# Fitting a minibinder to an Rrf2 family regulator

A surface that mixes aromatic rings, lysines and a stretch of loop poses an awkward chemical problem. A partner has to shield the nonpolar groups from water, leave the charges solvated or paired, and pay for ordering any flexible chain it holds. A 90-residue minibinder faced such a surface on its target, a bacterial Rrf2 family transcriptional regulator. All structures and outcomes described here were computed predictions, and none was measured in an experiment.

Target sequence: MQISNATEYAIRAMLHLAANEGNGVLQISTISKAWNIPESFFRKVINNLTRTGLVFSSRGVHGGIMLAKPADQITLLDIIEATEGKIYLNKCLINSDMCDNIPWCSVHSVWGKVQKAFNDILKSKTLKELVSEPEFKTHYAYKVFKGKVILGETSS

Starting binder sequence: QEEKEMRYYKALLDLMEEVRKNGLTAKDFEGMSDKEAQKVLKKVAKKDKKAKKALAKLKKEAKSIGLKISAASVEEIKSFLEFMEKLEKQ

Backbone model:
Amino acid sequence: MQISNATEYAIRAMLHLAANEGNGVLQISTISKAWNIPESFFRKVINNLTRTGLVFSSRGVHGGIMLAKPADQITLLDIIEATEGKIYLNKCLINSDMCDNIPWCSVHSVWGKVQKAFNDILKSKTLKELVSEPEFKTHYAYKVFKGKVILGETSS
Amino acid sequence: QEEKEMRYYKALLDLMEEVRKNGLTAKDFEGMSDKEAQKVLKKVAKKDKKAKKALAKLKKEAKSIGLKISAASVEEIKSFLEFMEKLEKQ
Repeated sequence: MQISNATEYAIRAMLHLAANEGNGVLQISTISKAWNIPESFFRKVINNLTRTGLVFSSRGVHGGIMLAKPADQITLLDIIEATEGKIYLNKCLINSDMCDNIPWCSVHSVWGKVQKAFNDILKSKTLKELVSEPEFKTHYAYKVFKGKVILGETSS
Repeated sequence: QEEKEMRYYKALLDLMEEVRKNGLTAKDFEGMSDKEAQKVLKKVAKKDKKAKKALAKLKKEAKSIGLKISAASVEEIKSFLEFMEKLEKQ
């Protein structure tokens, strides 16, 4: 299983918004430029995040996007489900009609445990916790300031 | 090259974090000349062991990507501190 480019861009956008929580709306172009996301594709991603209630979008000259929920209430699972829908690691987990053997299947119970662990790991961290990590801060600074001379000049 | 630039920004974050722990904000650099701002960074690095280590690392990483730290501008320092302050407001 591999997450889509839309999900990758959604995660990057949501982390960027979480890092700026409390600082008002951000322009879509600011985020797309920082993360090198094609803007037309990014607008489709934003529409999905808005439709699922993770992002508020406003229009106009001073328009932009912001989190629709506090960053400490949004998880990676929320973002993945907003862009991929519910992820079932095996079809027997979708509903009881997918396999007649479910009541006595020893493999079905294993799939249930794997599915729970998958969901629990993706729920284990909020966006607020993720943007507080030193590795995120470094990556984010790089994306915002890449191509700018900070605290120096070229030595040659 | 991206790894070298990432290490540079890691070192820069580490130094500016120590600057902030010493009570300095972007506002404190308003009105300073580049030379005055560099002097403040040097003073923090002298009295704070973590800041000294961070400055040495930053100079190493800057050199690896073709930059020389002795020319730091006050506007760049302010801009980066403002960035970090916004990250803290969450």

In the starting model, the binder's helix 1 lay against the target helix that carries K137, Y142 and F145. Binder helix 4 met the same helix through two phenylalanines, F80 and F83, while the binder loop at positions 66 to 69 ran alongside the target's C-terminal tail. Each design was made from, and compared with, the best sequence found so far, called the parent sequence.

## The aromatic contacts of helices 1 and 4

Carrying F83->M + M84->L, the binder was predicted to bind the target less readily. In the parent sequence, F83 of helix 4 rested against target Y140, A141, V144 and F145, whereas M84 had no stable contact. The new design could not be placed reliably on the target. Trading a broad, rigid ring for a flexible chain plausibly loosened that patch, although the two replacements were not separated.

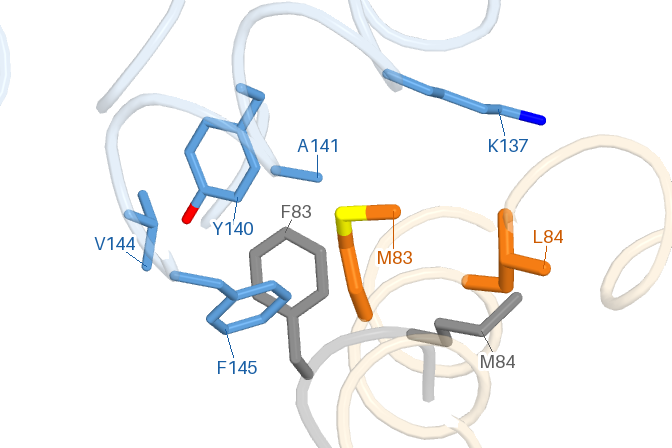
Binder F83->M + M84->L near target K137, Y140, A141, V144 and F145, with old side chains in gray, new ones in orange and target residues in blue. Throughout, dashed lines are the polar contacts of just the one model drawn; some don't hold up in repeat predictions, and the text doesn't count them.

With E76->D + F80->W installed, the design was modelled as an inferior binder. On helix 4, E76 had touched target V149, and F80 had sat against target A141 and F145. No trustworthy arrangement of the complex emerged afterward. Tryptophan may have been too bulky for the space, and aspartate, one methylene shorter than glutamate, may have offered the valine too little surface.

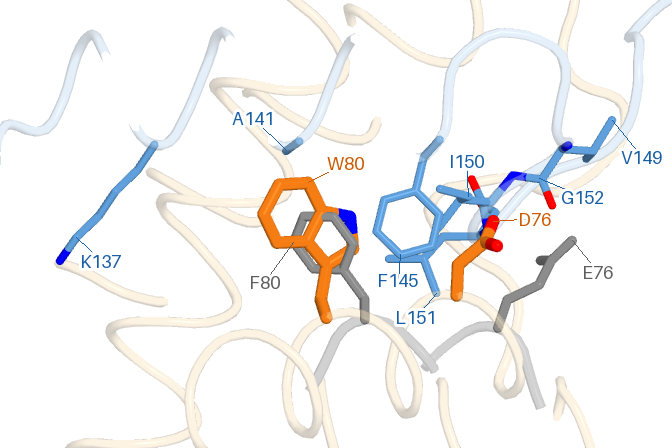
Binder E76->D + F80->W, overlaid on the parent's pose, near target A141, F145 and V149.

With M6->Y + Y9->H + L67->Y + F83->Y, the design ranked below the parent sequence in predicted binding. All four positions had been in contact: binder M6 with target H139 and Y142, binder Y9 with target Y142 and F145, binder L67 with target T154, and binder F83 with the patch around target Y140. The binding geometry became uncertain, and with both helices and the loop altered at once, no single replacement could be blamed.

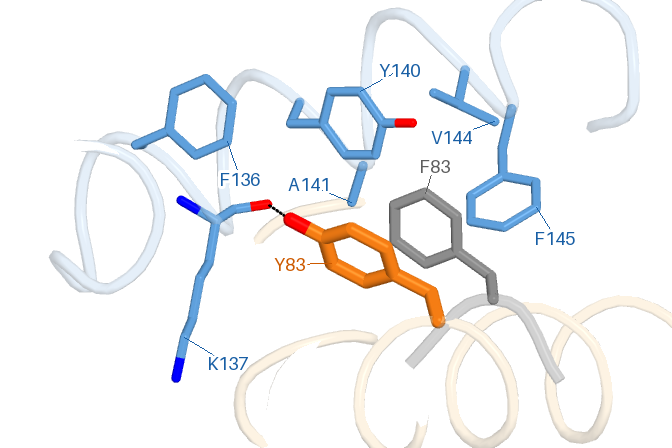
Binder F83->Y among target F136, K137, Y140, A141, V144 and F145.

Y9->E + G66->H was expected to weaken binding greatly. Besides lying against two target rings, binder Y9 had hydrogen-bonded to the backbone of target F145. In the binder loop, G66 had made a backbone hydrogen bond with target S155. The model gave no dependable placement, so any explanation was an inference: glutamate put a charge where a ring had covered nonpolar surface, and histidine may have resisted a backbone shape that glycine adopted easily.

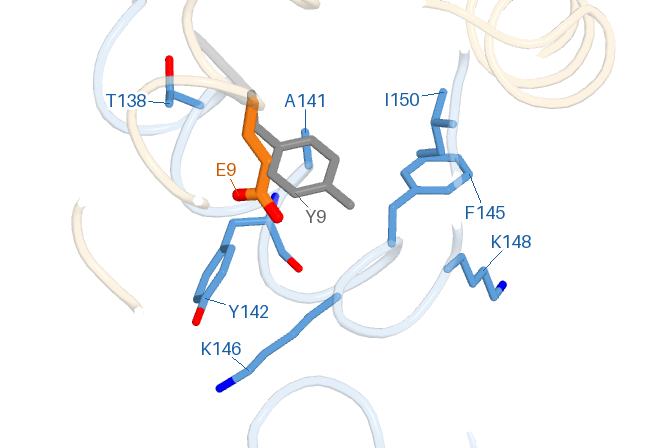
Binder Y9->E, overlaid on the parent's pose, near target A141, Y142, F145 and K146.

## Helix 3 and the contact face of helix 4

Given K49->P, the binder was predicted to engage the target less readily. Binder K49 sat in helix 3 without any lasting target contact, yet the proline design had no well-defined bound position. Lost side-chain contacts could not explain this. Proline lacks the backbone NH that helices use for hydrogen bonding, so it may have disturbed the fold in this particular sequence.

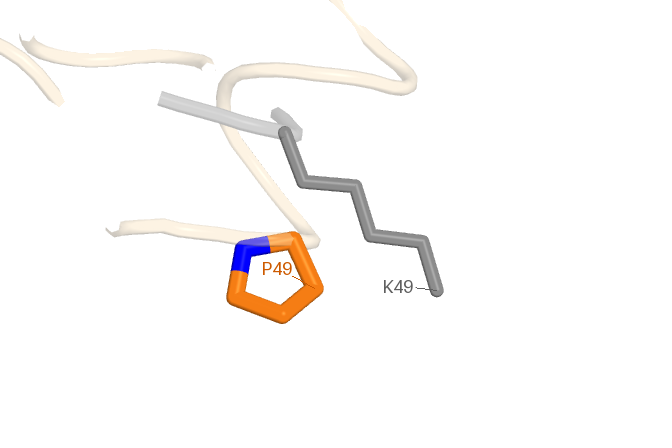
Binder K49->P in helix 3, with no target residue close enough to be drawn.

With F80->V + K86->N installed, the design came out as a superior binder in the prediction. Binder V80 kept the contact with target F145 but gave up target A141. Binder K86 had leaned on target N23, and its replacement hydrogen-bonded to the backbone of target A19.

The whole binder also shifted. Its Y9 reached target A141, its S79 reached target F145, and its F83 reached target K137, while its L12, G66 and L67 lost their contacts with target L151, S155 and T154, respectively. A smaller residue at position 80 may have let helix 4 settle differently, with the asparagine securing its far end. Both replacements entered the parent sequence.

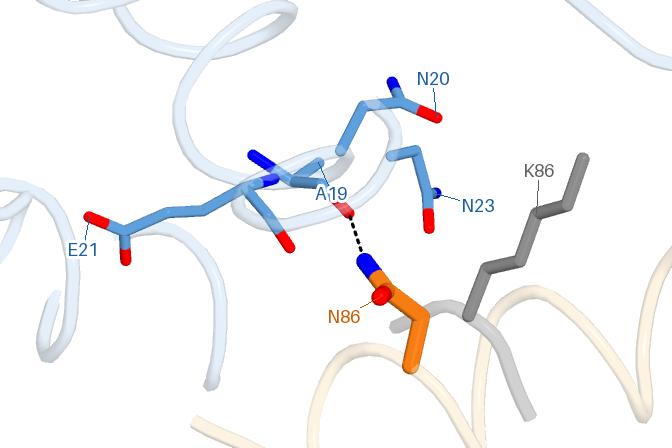
Binder K86->N beside target A19, N20, E21 and N23.

With E2->D + I65->V + E76->D + S79->L, the design likely ranked below the new parent sequence in computed binding. Binder D2 stayed on target Y142 and added a hydrogen bond to it, binder D76 still touched target V149, and binder position 65 had no steady contact either way. Binder L79 remained against target F145 but could not make the serine's hydrogen bond to target K148. That was the most visible loss, though it was not isolated as the cause.

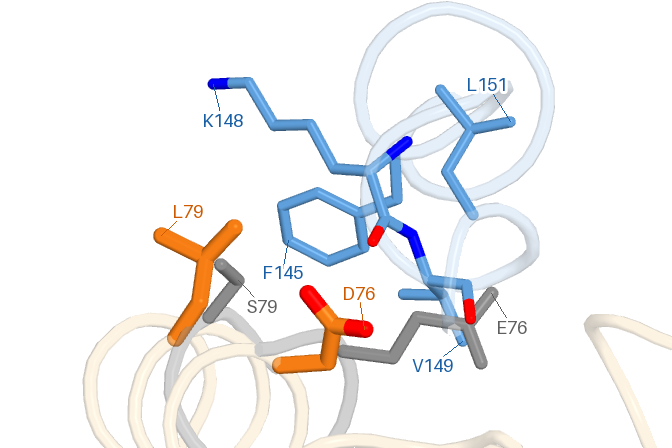
Binder E76->D + S79->L near target F145, K148, V149 and L151.

## Around target K137, and the scaffold behind the interface

L13->V + K57->E + V74->N + L87->I was expected to improve binding. In helix 1, L13 had touched target K137 and T138, and the valine kept only K137. In helix 4, L87 had touched target A19, V131 and K137, whereas the isoleucine lay against target V131 and S132. Binder positions 57 and 74 made no consistent contact before or after.

Elsewhere, binder E17 formed a salt bridge with target K137, binder F83 reached target F136, and binder N86 gained a hydrogen bond to the backbone of target E21, although binder M6 left target T138. The two beta-branched side chains may have allowed a closer fit around the lysine. All four replacements were carried forward.

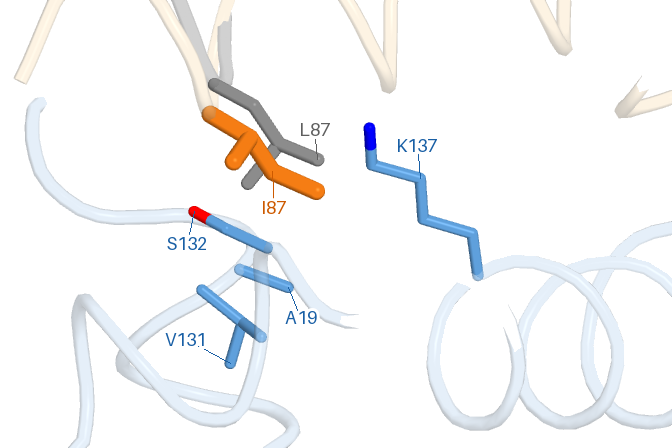
Binder L87->I near target A19, V131, S132 and K137.

Bearing K49->P + K59->E, the binder was predicted to bind about as before. Neither helix 3 position engaged the target in either form, and the parent sequence was retained. The same proline had been harmful earlier, so its cost apparently depended on the surrounding sequence, perhaps including E59. The contacts did not explain the difference.

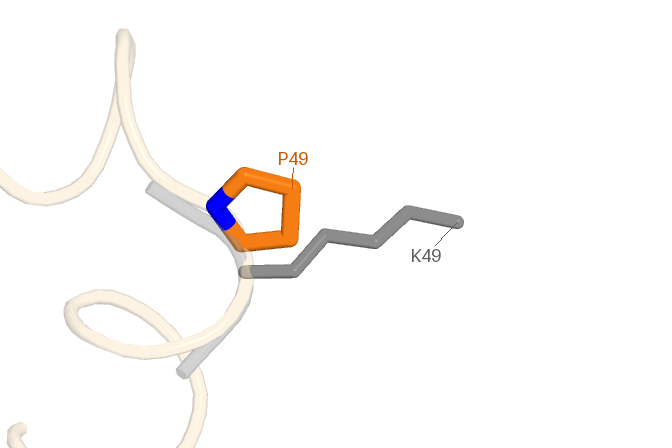
Binder K49->P, shown without target residues because none lay near enough.

With M84->L + E88->D installed, the design was computed to be a superior binder. On helix 4, L84 now rested against target K137, where methionine had made no steady contact, and position 88 remained out of contact. Lysine carries four methylenes beneath its charge, and leucine plausibly covered that nonpolar stalk. Both replacements were kept. M84->L had also appeared in the unfavorable F83->M design, suggesting that the trouble there lay with the lost ring or the earlier pose.

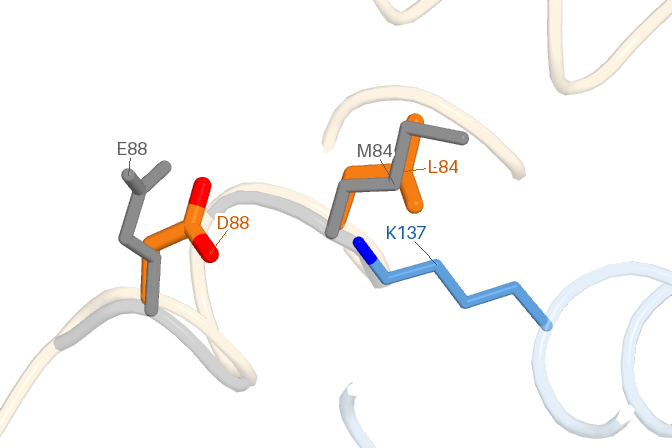
Binder M84->L + E88->D with target K137.

With V13->G + I69->M, the design fell far below the parent sequence in predicted binding. Binder V13 had touched target K137, and I69 in the binder loop had touched target E153. The model could no longer settle on a bound arrangement. Glycine removed a side chain beside the lysine and tends to destabilize helices, although the more flexible methionine in the loop may also have contributed.

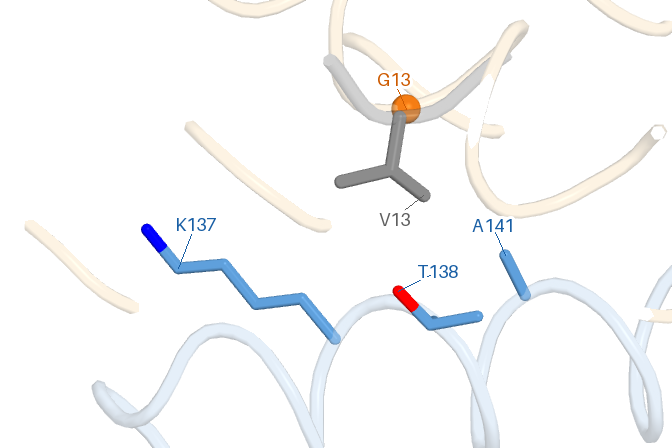
Binder V13->G near target K137, T138 and A141.

E5->L + V13->N + E76->D + L84->F was expected to weaken binding severely. Binder L5 touched target Y142 and L151 but lost the glutamate's hydrogen bond to that tyrosine. Binder N13 exchanged nonpolar contact with target K137 for a hydrogen bond to its backbone, while binder F84 stayed against that lysine. Binder D76 only grazed target K148 and V149. Binder L67 gained target I150, and binder N86 lost its bond to target E21. The new contacts apparently did not make up for those given away.

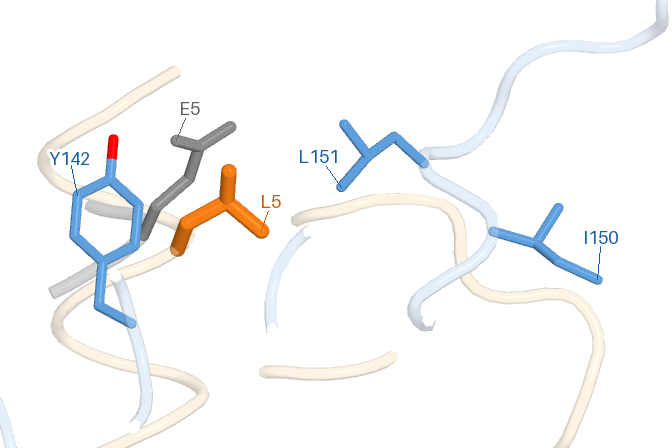
Binder E5->L near target Y142, I150 and L151.

## The target's tail and the binder's periphery

Carrying E76->L, the binder was predicted to bind the target more readily. The helix 4 glutamate had touched only target V149, whereas leucine lay against target F145, K148 and V149. The neighboring binder residue E75 also came into contact with target K148. Because this replacement stood alone, the gain could be assigned to it. A ring, a lysine stalk and a valine form a largely nonpolar site, which presumably suited leucine better than a carboxylate. That reading also fitted the unfavorable designs containing D76. L76 joined the parent sequence.

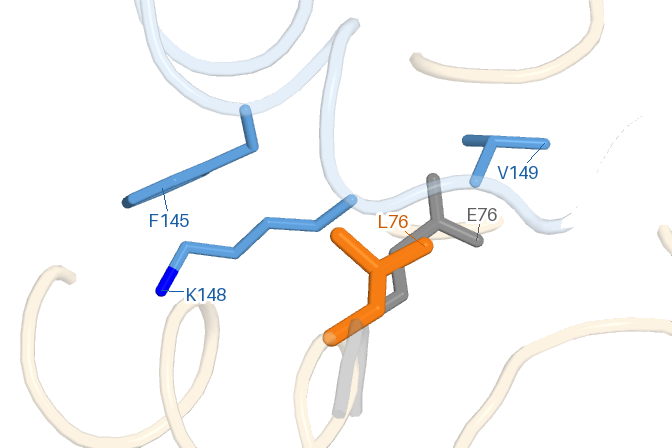
Binder E76->L near target F145, K148 and V149.

With E5->I + I65->R + L67->I + L84->P installed, the design was modelled as a far inferior binder. Binder I5 stayed on target Y142 without the hydrogen bond, and R65, like the isoleucine before it, only brushed target L151. Binder L67 had spanned target V149, I150 and L151, but isoleucine reached only V149. Binder P84 lost target K137 and may have distorted helix 4. Consistent with this, that helix lost the E75 salt bridge to target K148, the L76 contact with target V149 and the N86 bond to target E21. Binder M6 regained target T138.

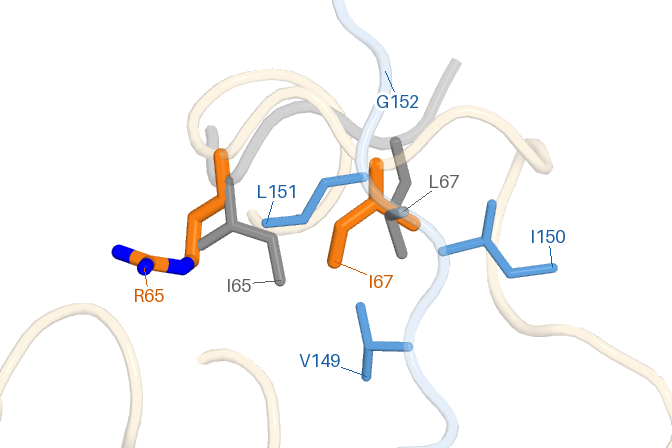
Binder I65->R + L67->I near target V149, I150, L151 and G152.

With K43->S, the design ranked alongside the parent sequence in predicted binding. This helix 2 position had no stable target contact as either residue. At the edges of the interface, binder L67 exchanged target L151 for E153, and the backbone of binder Q90 gained a hydrogen bond to target K128. These shifts brought no clear advantage, and the replacement was not kept.

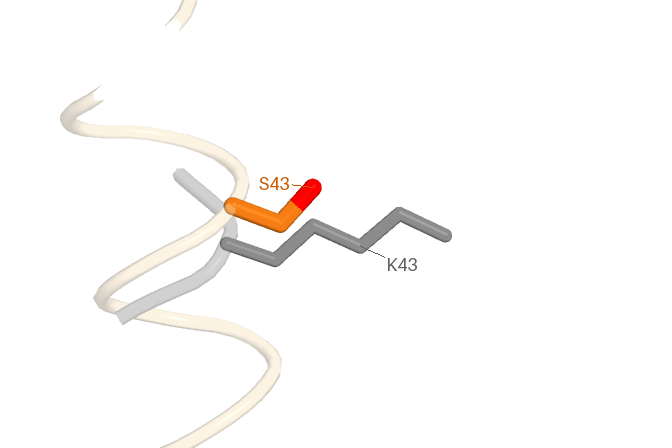
Binder K43->S in helix 2, with no target residue within drawing range.

## The interface as a whole

The best design was the one produced by E76->L, and its predicted binding was far better than that of the start. Altogether it carried L13->V + K57->E + V74->N + E76->L + F80->V + M84->L + K86->N + L87->I + E88->D.

Final binder sequence: QEEKEMRYYKALVDLMEEVRKNGLTAKDFEGMSDKEAQKVLKKVAKKDKKAKKALAELKKEAKSIGLKISAASNELIKSVLEFLENIDKQ

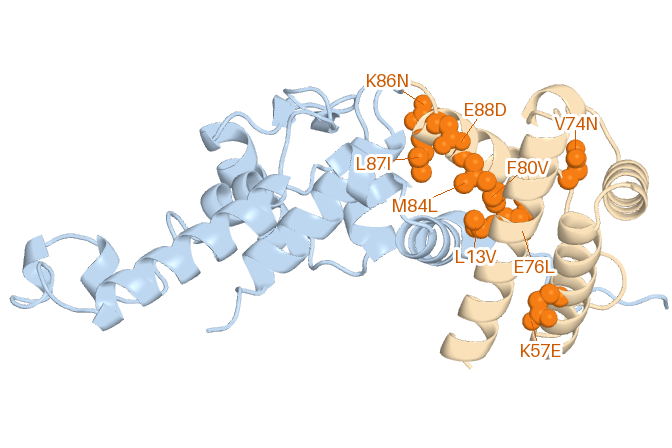
The whole final complex, with the target in pale blue, the binder in pale orange and the side chains that differ from the start as orange spheres.

The predictions favored a binder that kept aromatic rings at Y9 and F83, against the target helix around F145, and surrounded them with modest aliphatic side chains. Binder L76 and V80 covered target F145, binder V13 and L84 flanked target K137, binder I87 met target V131, and binder L67 lay along the tail. Of these, only leucine at 76 was tested alone.

Around that core, the favored design offered specific polar partners: binder E5 for target Y142, binder E17 for target K137, binder E75 and S79 for target K148, and binder N86 for the target backbone at A19 and E21.

The predictions disfavored an acidic residue at binder position 76 relative to leucine. On the less certain evidence of combined replacements, they also disfavored altering the rings at 9 and 83, tryptophan at 80, glycine or asparagine at 13, proline at 84, and nonpolar side chains that erased the hydrogen bonds at 5 and 79.